Antibody Fv design against a bacterial YlxP-like protein

The target was a bacterial YlxP-like protein: MVIGVCTIKLYLPDNHSLKGKRQIVNSLKGKLHNRFNISIAEIDHLDVWQRSTLGVAMISKDQVYVDRELNKMIQFIESSHFASYFMDYSIEFL

The starting Fv, with its heavy chain (HC) and light chain (LC) each numbered sequentially, was: VH: QITLKESGPTLVKPTQTLTLTCTFSGFSLTASYEQVSWIRQPPGKALEWLALIDGYDRTYNNPSLKSRLTVTKDTSKNQVVLTMTNMDPVDTATYYCARAQDFGIIDYWGQGTLVTVSS VL: DIQMTQSPSSLSTSVGDRVTITCRASQGVGKGLAWYQQKPGKAPKLLIYEANTLESGVASRFSGSGSGTDFTFTISSLQPEDVATYFCQQNQDFPFTFGQGTKLEIK

Co-folded model of the target and the binder:
């Protein structure tokens, strides 16, 4: 069993409320759920208007498959309207 | 008002290089989520996606044709150029340029240009 | 490459009828699927993206559903102007690939 973990850091400089941040984050989570078989949650900066850290997990028997899927997810974000918020990411395997 | 128009030769001989220019208006190809794609349709057959270029100059080519295709852009002219080498009669098709957003959602198409490859 | 297979290849039915076209992907594409309408001699027009989202300005009689590998496109009540070829396309993985098309006619 392989667990791929992706940490995604977002910066939202023009956002001025927690409600506004939650709308952006929930929209991104929904679009990722439509494309990828993942578990995703905001894992840090929950009370910060202009930052969010998302944690993504994917479980499979094949590490090459998980690595490919998580990198496709990053490519999807970078080619979407969410790209302007995208700061950084990391991928780890457990 | 978003428009795209293909221009270039309509008749090409086998082995020659095809160069098609897409001239567009109503958007500037500057954002990472904006793409211009090239798609072709042989007469009476399915559409085939060829390549794209985005606002950050990232390009993706169909692997089946990758060594034959080059896509470039000139942002100041609102133009994207497709170059396809070693043309063959099987490459006869209508060639479209198209605007896409959000990872390949194609929302505006050019009128298309028929390119015939024959002796 | 992800192969997209449409069924049926052609369809002839009456004005007012419900039309159903299916698209199957050879690998899971999530909801990364679009439907296009192409009339003779014209470029395709986007109708539906993300499997079930109607493009702005498209009539509400058009709808889509599905996720993963099996997708359905529906015209709830066929109109004369709907005579066209309909294509699905996946936009999950490069190269993006199209179905072979379904030619829709009115009998």
């Amino acid at each position: 069993m392989v667990i791929g973990v992706c940490t995604i850091k977002l910066y939202l400089p023009d956002n001025h409320s927690l409600k506004g941040k939650r709308q952006i984050v929930n929209s991104l989570k929904g679009k990722l759920h439509n494309r990828f078989n993942i578990s995703i949650a905001e894992i840090d900066h929950l009370d910060v208007w202009q930052r969010s850290t998302l944690g993504v997990a994917m479980i499979s028997k094949d590490q090459v498959y998980v690595d490919r899927e998580l990198n496709k997810m990053i490519q999807f974000i970078e080619s979407s309207h969410f790209a302007s918020y995208f700061m950084d990411y990391s991928i780890e395997f457990l | 008002q978003i428009t795209l128009k293909e221009s270039g030769p309509t008749l090409v001989k086998p082995t020659q290089t095809l160069t098609l220019t897409c001239t567009f208006s109503g958007f500037s190809l500057t954002a990472s989520y904006e793409q211009v794609s090239w798609i072709r349709q042989p007469p009476g057959k399915a559409l085939e996606w060829l390549a794209l270029i985005d606002g950050y100059d990232r390009t993706y080519n169909n692997p089946s044709l990758k060594s034959r295709l080059t896509v470039t852009k000139d942002t100041s002219k609102n133009q994207v150029v497709l170059t396809m080498t070693n043309m063959d009669p099987v490459d006869t098709a209508t060639y479209y340029c198209a605007r896409a957003q959000d990872f390949g959602i194609i929302d505006y198409w050019g009128q298309g240009t028929l390119v015939t490859v024959s002796s | 490459d992800i192969q997209m297979t449409q069924s049926p290849s052609s369809l002839s039915t009456s004005v007012g009828d419900r039309v159903t076209i299916t698209c199957r992907a050879s690998q899971g594409v999530g909801k990364g699927l679009a439907w296009y309408q192409q009339k003779p001699g014209k470029a395709p027009k986007l109708l539906i993206y993300e499997a079930n989202t109607l493009e702005s300005g498209v009539a509400s009689r058009f709808s889509g559903s599905g996720s993963g590998t099996d997708f359905t496109f529906t015209i709830s009540s066929l109109q004369p102007e709907d005579v066209a070829t309909y294509f699905c396309q996946q936009n999950q993985d490069f190269p993006f690939t199209f179905g072979q098309g379904t030619k829709l006619e009115i009998k």

All structures and binding effects described here are predictions from evaluating computer-built interfaces, and none was measured.

The first step combined LC K31N, N91W and Q92E. LC K31, in CDR-L1, lay against target N34 and shared a backbone hydrogen bond with it. In CDR-L3, LC N91 hydrogen-bonded to target R35 through its own backbone, while LC Q92 rested on that arginine and bonded to its side chain and backbone. Predicted affinity was far lower, and the starting design remained the current lead. The variant could not be placed reliably on the target. Disturbing the contacts around target N34 and R35 was a plausible cause, but no one mutation could be blamed.

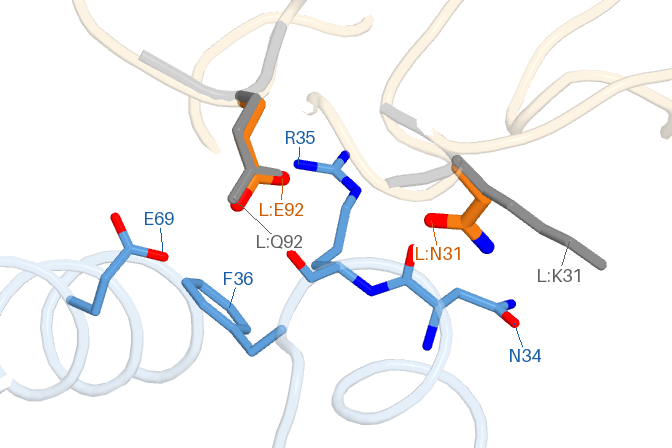
LC Q92E and K31N, overlaid on the earlier pose near target N34, R35, F36 and E69, with old side chains in gray, new ones in orange and target residues in blue. Only one of the repeated predictions is pictured each time, with dashes for its possible hydrogen bonds; the text follows the consensus of the predictions, so the two can differ.

Step 2 made LC N91L alone, replacing the asparagine whose backbone bonded to target R35. This variant was predicted to bind more tightly and became the current lead. Leucine kept the same hydrogen bond and added no contact, so the interface did not explain the gain. A nonpolar side chain may simply have fitted better among the neighboring antibody residues.

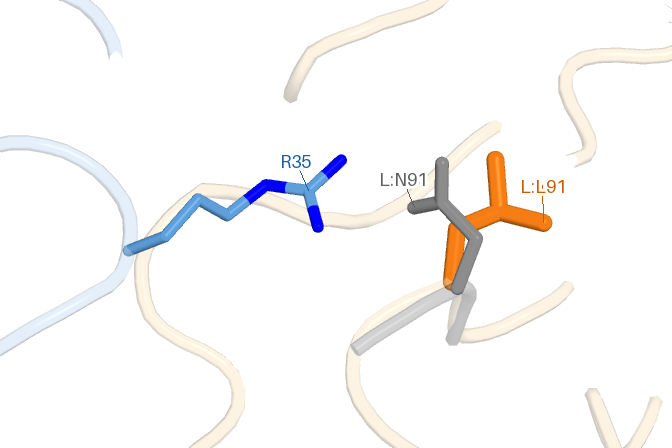
LC N91L beside target R35.

In step 3, HC D102G removed a CDR-H3 side chain that sat against target H81 and hydrogen-bonded to both its ring and its backbone. By the model, the variant was far less likely to bind than the current lead. No dependable bound arrangement emerged. Glycine has no side chain to accept those bonds, and it may also have loosened the loop.

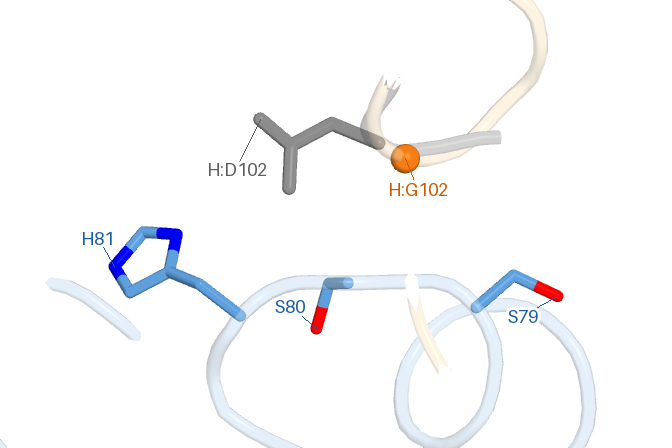
HC D102G with target S79, S80 and H81.

Step 4 tried LC G32Y, at a CDR-L1 glycine that only grazed target R35. Binding was predicted to be much weaker, and the mutation was dropped. With the complex uncertain, no new contacts could be read. There was probably too little room for an aromatic ring, or the loop needed a backbone shape that glycine adopts easily.

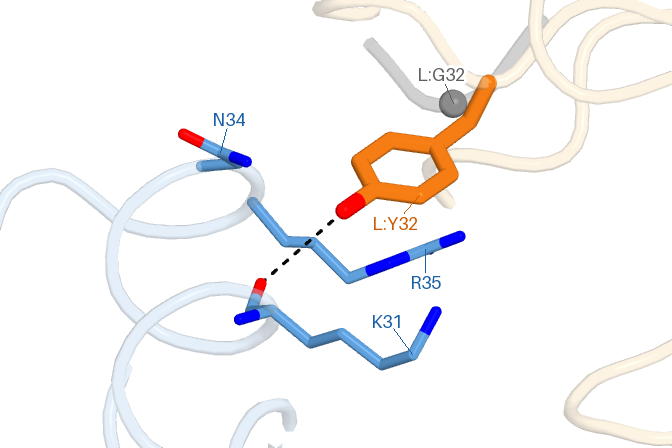
LC G32Y near target K31, N34 and R35.

HC Y60R followed in step 5, replacing a CDR-H2 tyrosine that leaned on target Q75 and hydrogen-bonded to it. Predicted affinity was essentially unchanged, so the current lead kept its tyrosine. Arginine preserved a hydrogen bond to target Q75 without the packing, which suggested that the ring was not essential here.

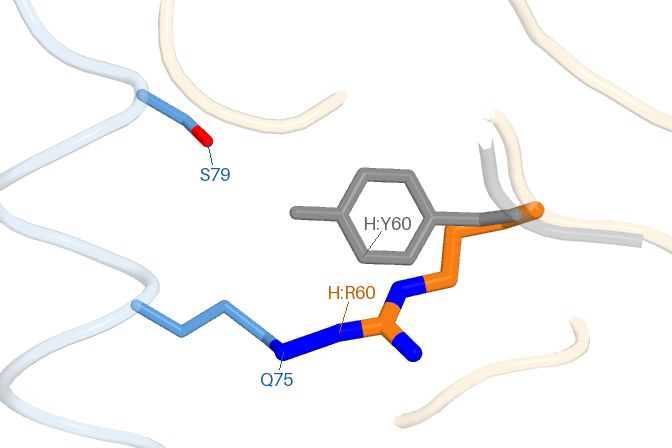
HC Y60R with target Q75 and S79.

Step 6 brought together HC S32T, HC F103S and LC E50R. HC S32, in CDR-H1, bonded to the backbone of target E78. HC F103, in CDR-H3, lay across target Q75, F76 and S79 and made a backbone-to-backbone hydrogen bond with that serine. LC E50, in CDR-L2, formed a salt bridge with target R35. The combination had far lower predicted affinity and was set aside. It gave no trustworthy complex. Losing the aromatic ring and placing a positive charge near target R35 were both plausible causes, though this step could not separate them.

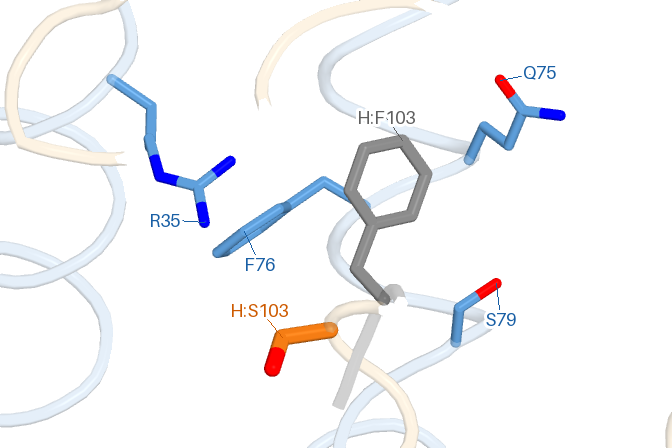
HC F103S, overlaid on the earlier pose with target R35, Q75, F76 and S79.

Step 7 made HC D102Q, at the aspartate that held the side chain and backbone of target H81. The variant was predicted to bind far more weakly and was not kept. Its position on the target was unresolved. Glutamine can form hydrogen bonds but is longer and neutral, so the site seemed to need aspartate's short reach, its charge or both.

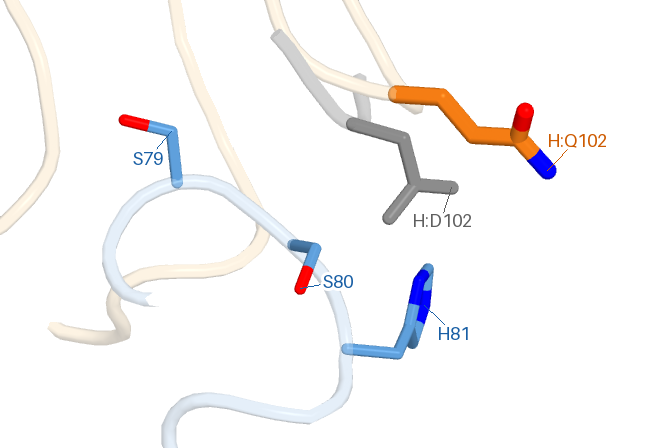
HC D102Q, overlaid on the earlier pose beside target S79, S80 and H81.

In step 8, HC F103R exchanged the ring that covered target Q75, F76 and S79 for a long, charged side chain. Predicted affinity fell far below that of the current lead. Arginine still touched target F76 and kept the backbone bond to target S79, but its charge came close to target R35. Repulsion and reduced nonpolar packing were the likely costs.

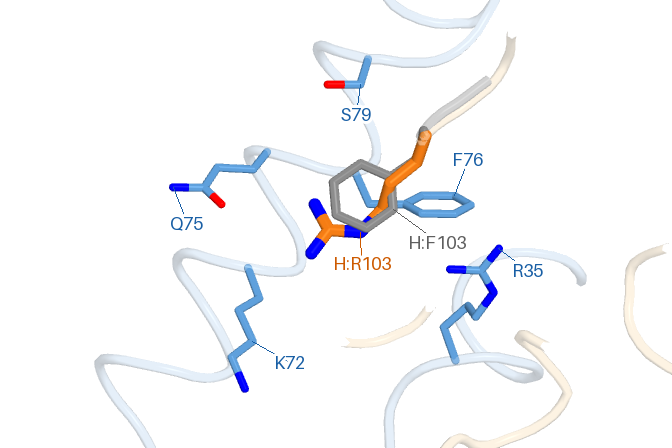
HC F103R among target R35, K72, Q75, F76 and S79.

Step 9 combined HC S32G with LC G30D and K31D in CDR-L1. HC S32 bonded to the backbone of target E78, LC G30 just brushed target N34, and LC K31 had packing and a backbone bond with that same asparagine. The model made this variant far less likely to bind, and the current lead stood. No clear binding geometry was found. Adjacent aspartates may have unsettled CDR-L1, but the loss of the serine hydroxyl could also have contributed.

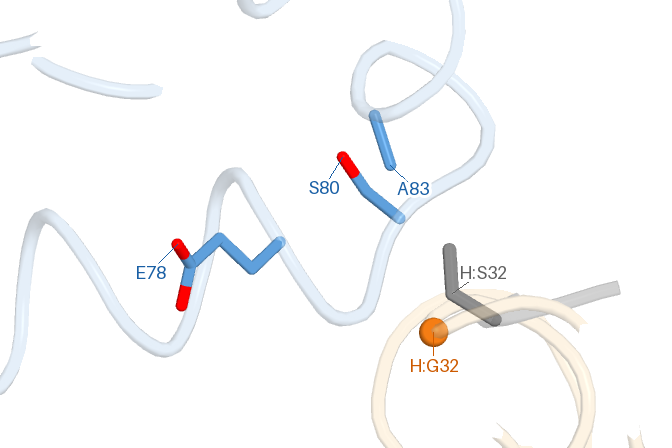
HC S32G near target E78, S80 and A83.

Step 10 tested HC Y33D, at a CDR-H1 tyrosine resting on target S80 and H81. Much weaker binding was predicted, so the tyrosine stayed. The model did not settle on a complex. A short, charged side chain probably could not replace the ring's broad surface, and it may have repelled HC D102, which engaged the same target histidine.

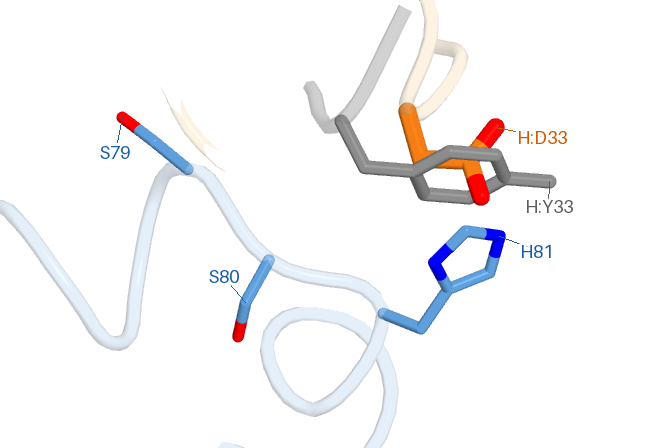
HC Y33D, overlaid on the earlier pose with target S79, S80 and H81.

HC L29G, in step 11, changed a CDR-H1 leucine that had no lasting contact with the target. Predicted affinity was lower, and the mutation was not carried forward. Glycine made no regular contact either, although HC Q101 gained a hydrogen bond to target H81. The contacts did not account for the decline. The leucine may have braced the loop from within.

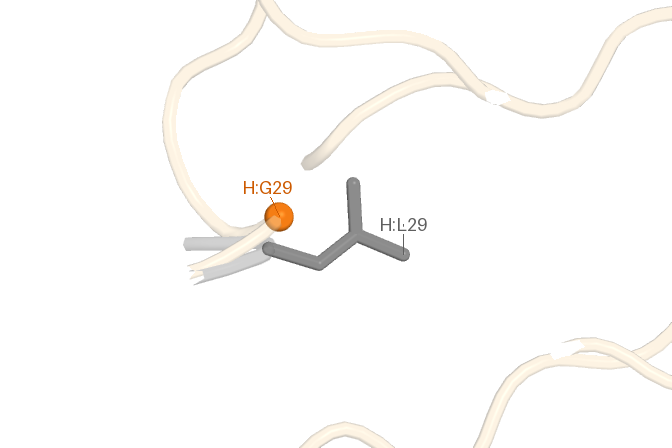
HC L29G, with no target residue close enough to be drawn.

Step 12 made HC R58K in CDR-H2, where arginine formed a salt bridge with target E78 and a hydrogen bond to its backbone. By the model, the variant was about as likely to bind as the current lead, which was retained. Lysine lost those interactions and only skimmed target Q75. The link to target E78 therefore seemed to add little, as is common for salt bridges exposed to water.

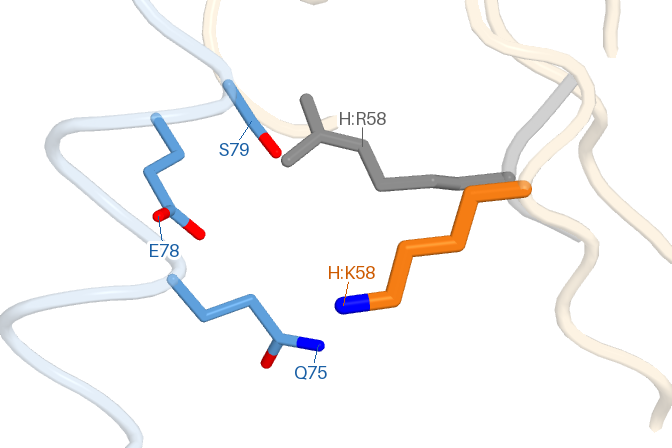
HC R58K with target Q75, E78 and S79.

Step 13 combined HC A31S, HC E34M and LC G30R. Neither HC residue, both in CDR-H1, touched the target consistently, and LC G30 had only a glancing contact with target N34. Predicted affinity was higher, and all three mutations entered the current lead. LC R30 lay along target R35, F36 and N37 and hydrogen-bonded to the backbone of target H33 and F36, while the new HC residues still had no regular contact.

The rest of the interface shifted too. HC Y33 and Q35 came against target S79, and the backbone of HC D102 bonded to target R35. HC S32 and R58 lost their bonds to the backbone of target E78, and HC D102 lost its bond to the backbone of target H81. The added surface at LC position 30 was the most visible explanation, but the HC mutations may have helped indirectly.

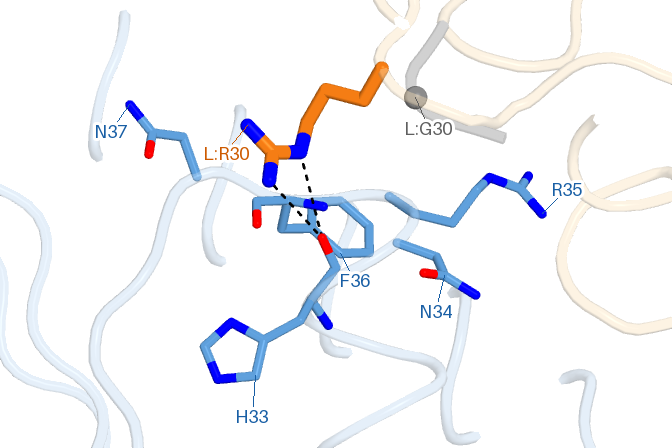
LC G30R alongside target H33, N34, R35, F36 and N37.

In step 14, LC R30M replaced that arginine, with its packing along target R35 to N37 and its bonds to the target backbone. The variant was predicted to bind more tightly and took over as the current lead. Methionine covered the same residues without the hydrogen bonds. This suggested that the patch mainly rewarded a long, flexible side chain, and that a neutral one was easier to accommodate beside target R35.

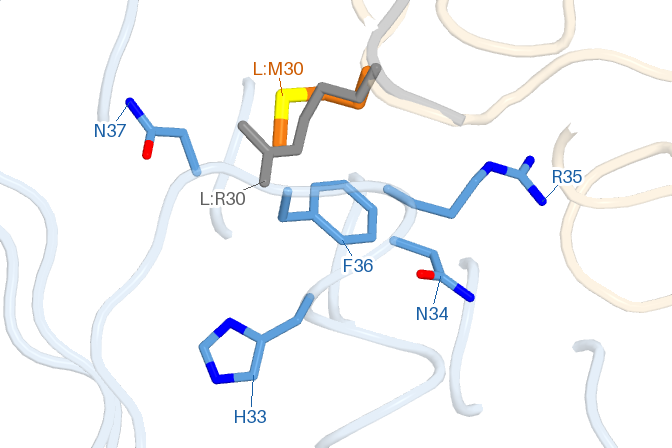
LC R30M alongside target H33, N34, R35, F36 and N37.

Step 15 made HC R58K, Y60Q and F103V together. In the current lead, HC R58 paired with target E78 and HC Y60 lightly touched target Q75. HC F103 nestled among target R35, K72, Q75 and F76, with its backbone bonded to target R35 and S79. Predicted affinity dropped sharply, and none of the mutations was kept.

Neither new CDR-H2 residue held a contact, while valine touched only target F76 and S79 and kept the backbone bond to the latter. HC S32 regained its bond to target E78, HC D102 shifted from target R35 and F76 to hydrogen bonding with target H81, and HC Q35 left target S79. Since the earlier single mutations at HC positions 58 and 60 were neutral, the smaller side chain at HC 103 was the main suspect, though it was not tested alone.

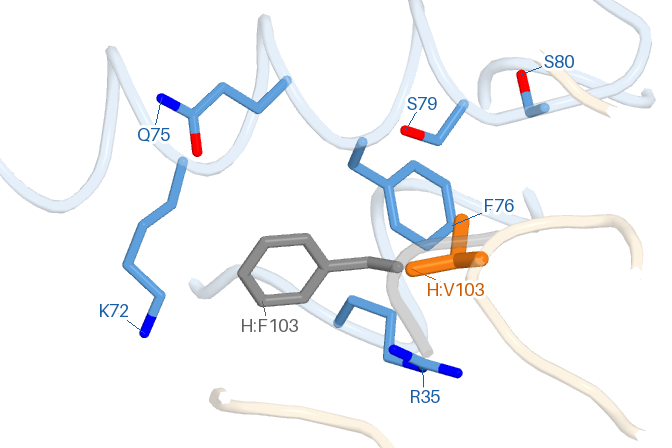
HC F103V among target R35, K72, Q75, F76, S79 and S80.

Step 16 introduced HC G104Y, at a CDR-H3 glycine with no persistent target contact. The model rated this variant more likely to bind, and it became the current lead. Tyrosine lay against target F76 and S79 and hydrogen-bonded to target Q75. HC R58 recovered its bond to the backbone of target E78, and HC D102 again bonded to the ring and backbone of target H81, giving up its contacts with target R35 and F76. HC Q35 no longer touched target S79. The new ring probably filled available space beside target F76, and it may also have helped position the loop.

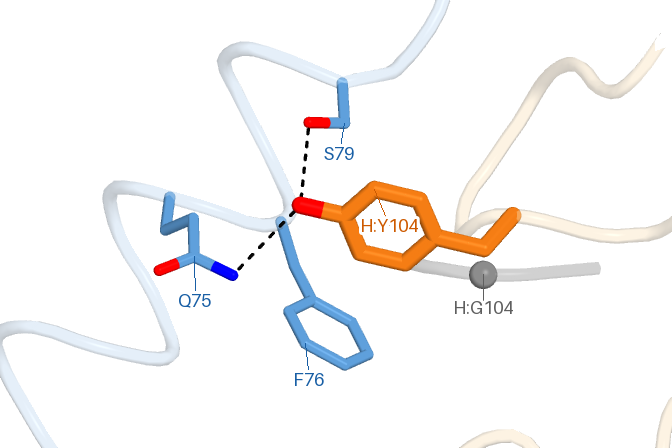
HC G104Y with target Q75, F76 and S79.

Step 17 tried HC D102R, where aspartate now rested on target S80 and H81 and hydrogen-bonded to the histidine. Binding was predicted to be far weaker, leaving the current lead unchanged. No reliable complex was obtained. Arginine is much longer, oppositely charged and a hydrogen-bond donor. Together with the glycine and glutamine results, this pointed to a need for a compact, acidic acceptor.

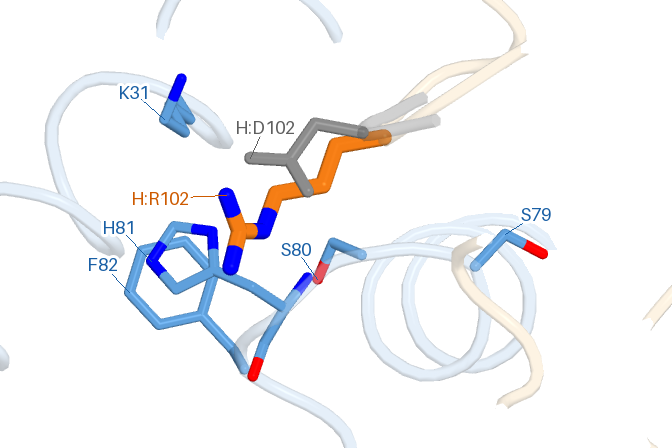
HC D102R, overlaid on the earlier pose near target K31, S79, S80, H81 and F82.

Step 18 combined HC Y33N, HC Y60L and LC L91Y. HC Y33 covered target S79, S80 and H81, HC Y60 leaned on target Q75, and the backbone of LC L91 bonded to target R35. Predicted affinity was lower, and the variant was set aside. Asparagine still reached target S80 and H81 but not S79, and leucine scarcely met target Q75. The new LC tyrosine kept the backbone bond and settled against target R35, while HC F103 lost its contact with that arginine. HC S32 and Q35 gained bonds to the backbone of target E78 and S79, respectively. Reduced aromatic packing by the HC may have outweighed these gains, but the individual effects remained unresolved.

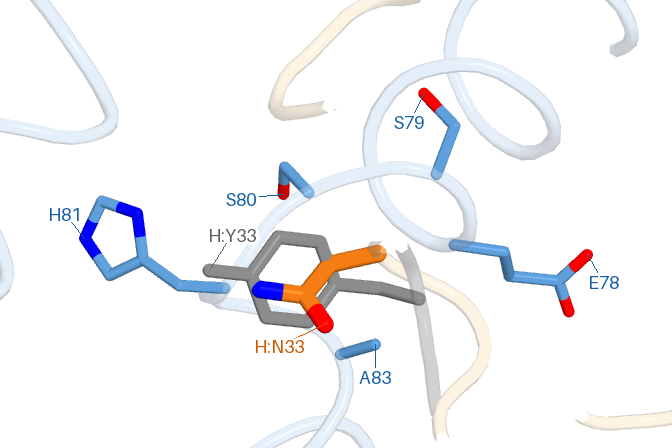
HC Y33N with target E78, S79, S80, H81 and A83.

The best design overall came from step 16 and carried HC A31S, E34M and G104Y with LC G30M and N91L. Its predicted affinity was far higher than that of the starting Fv, and its interface was modelled with confidence. Its sequence was: VH: QITLKESGPTLVKPTQTLTLTCTFSGFSLTSSYMQVSWIRQPPGKALEWLALIDGYDRTYNNPSLKSRLTVTKDTSKNQVVLTMTNMDPVDTATYYCARAQDFYIIDYWGQGTLVTVSS VL: DIQMTQSPSSLSTSVGDRVTITCRASQGVMKGLAWYQQKPGKAPKLLIYEANTLESGVASRFSGSGSGTDFTFTISSLQPEDVATYFCQQLQDFPFTFGQGTKLEIK

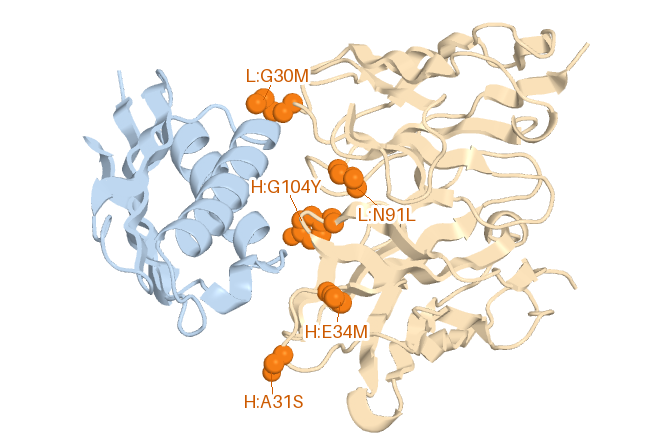
The whole final complex, with the target in pale blue, the binder in pale orange and the side chains that differ from the start as orange spheres.

Taken together, the predictions favored a binder that gripped target Q75 to H81 mainly with the HC and target N34 to N37 mainly with the LC. At the center, they favored aspartate at HC 102 for hydrogen bonding to target H81, followed by aromatic residues at HC 103 and 104. In the best design, HC F103 contacted target K31, L32, R35, F76 and S80, and HC Y104 engaged target Q75, F76 and S79. Tyrosine was also preferred at HC 33, over target S79 to H81. HC positions 58 and 60 looked more tolerant, accepting lysine and arginine, respectively, as single mutations.

On the LC, the predictions favored a long, neutral side chain at position 30, glycine at 32 and leucine at 91. The best design also retained LC K31 against target N34, LC E50 and Q92 at target R35, and LC D93 in a salt bridge with target K72, although none of these was tested alone. The predictions argued against replacing HC D102, putting small or charged residues at HC 33 or 103, adding a bulky ring at LC 32 or removing the side chain of HC L29. Near target R35, they preferred nonpolar packing to positive charge.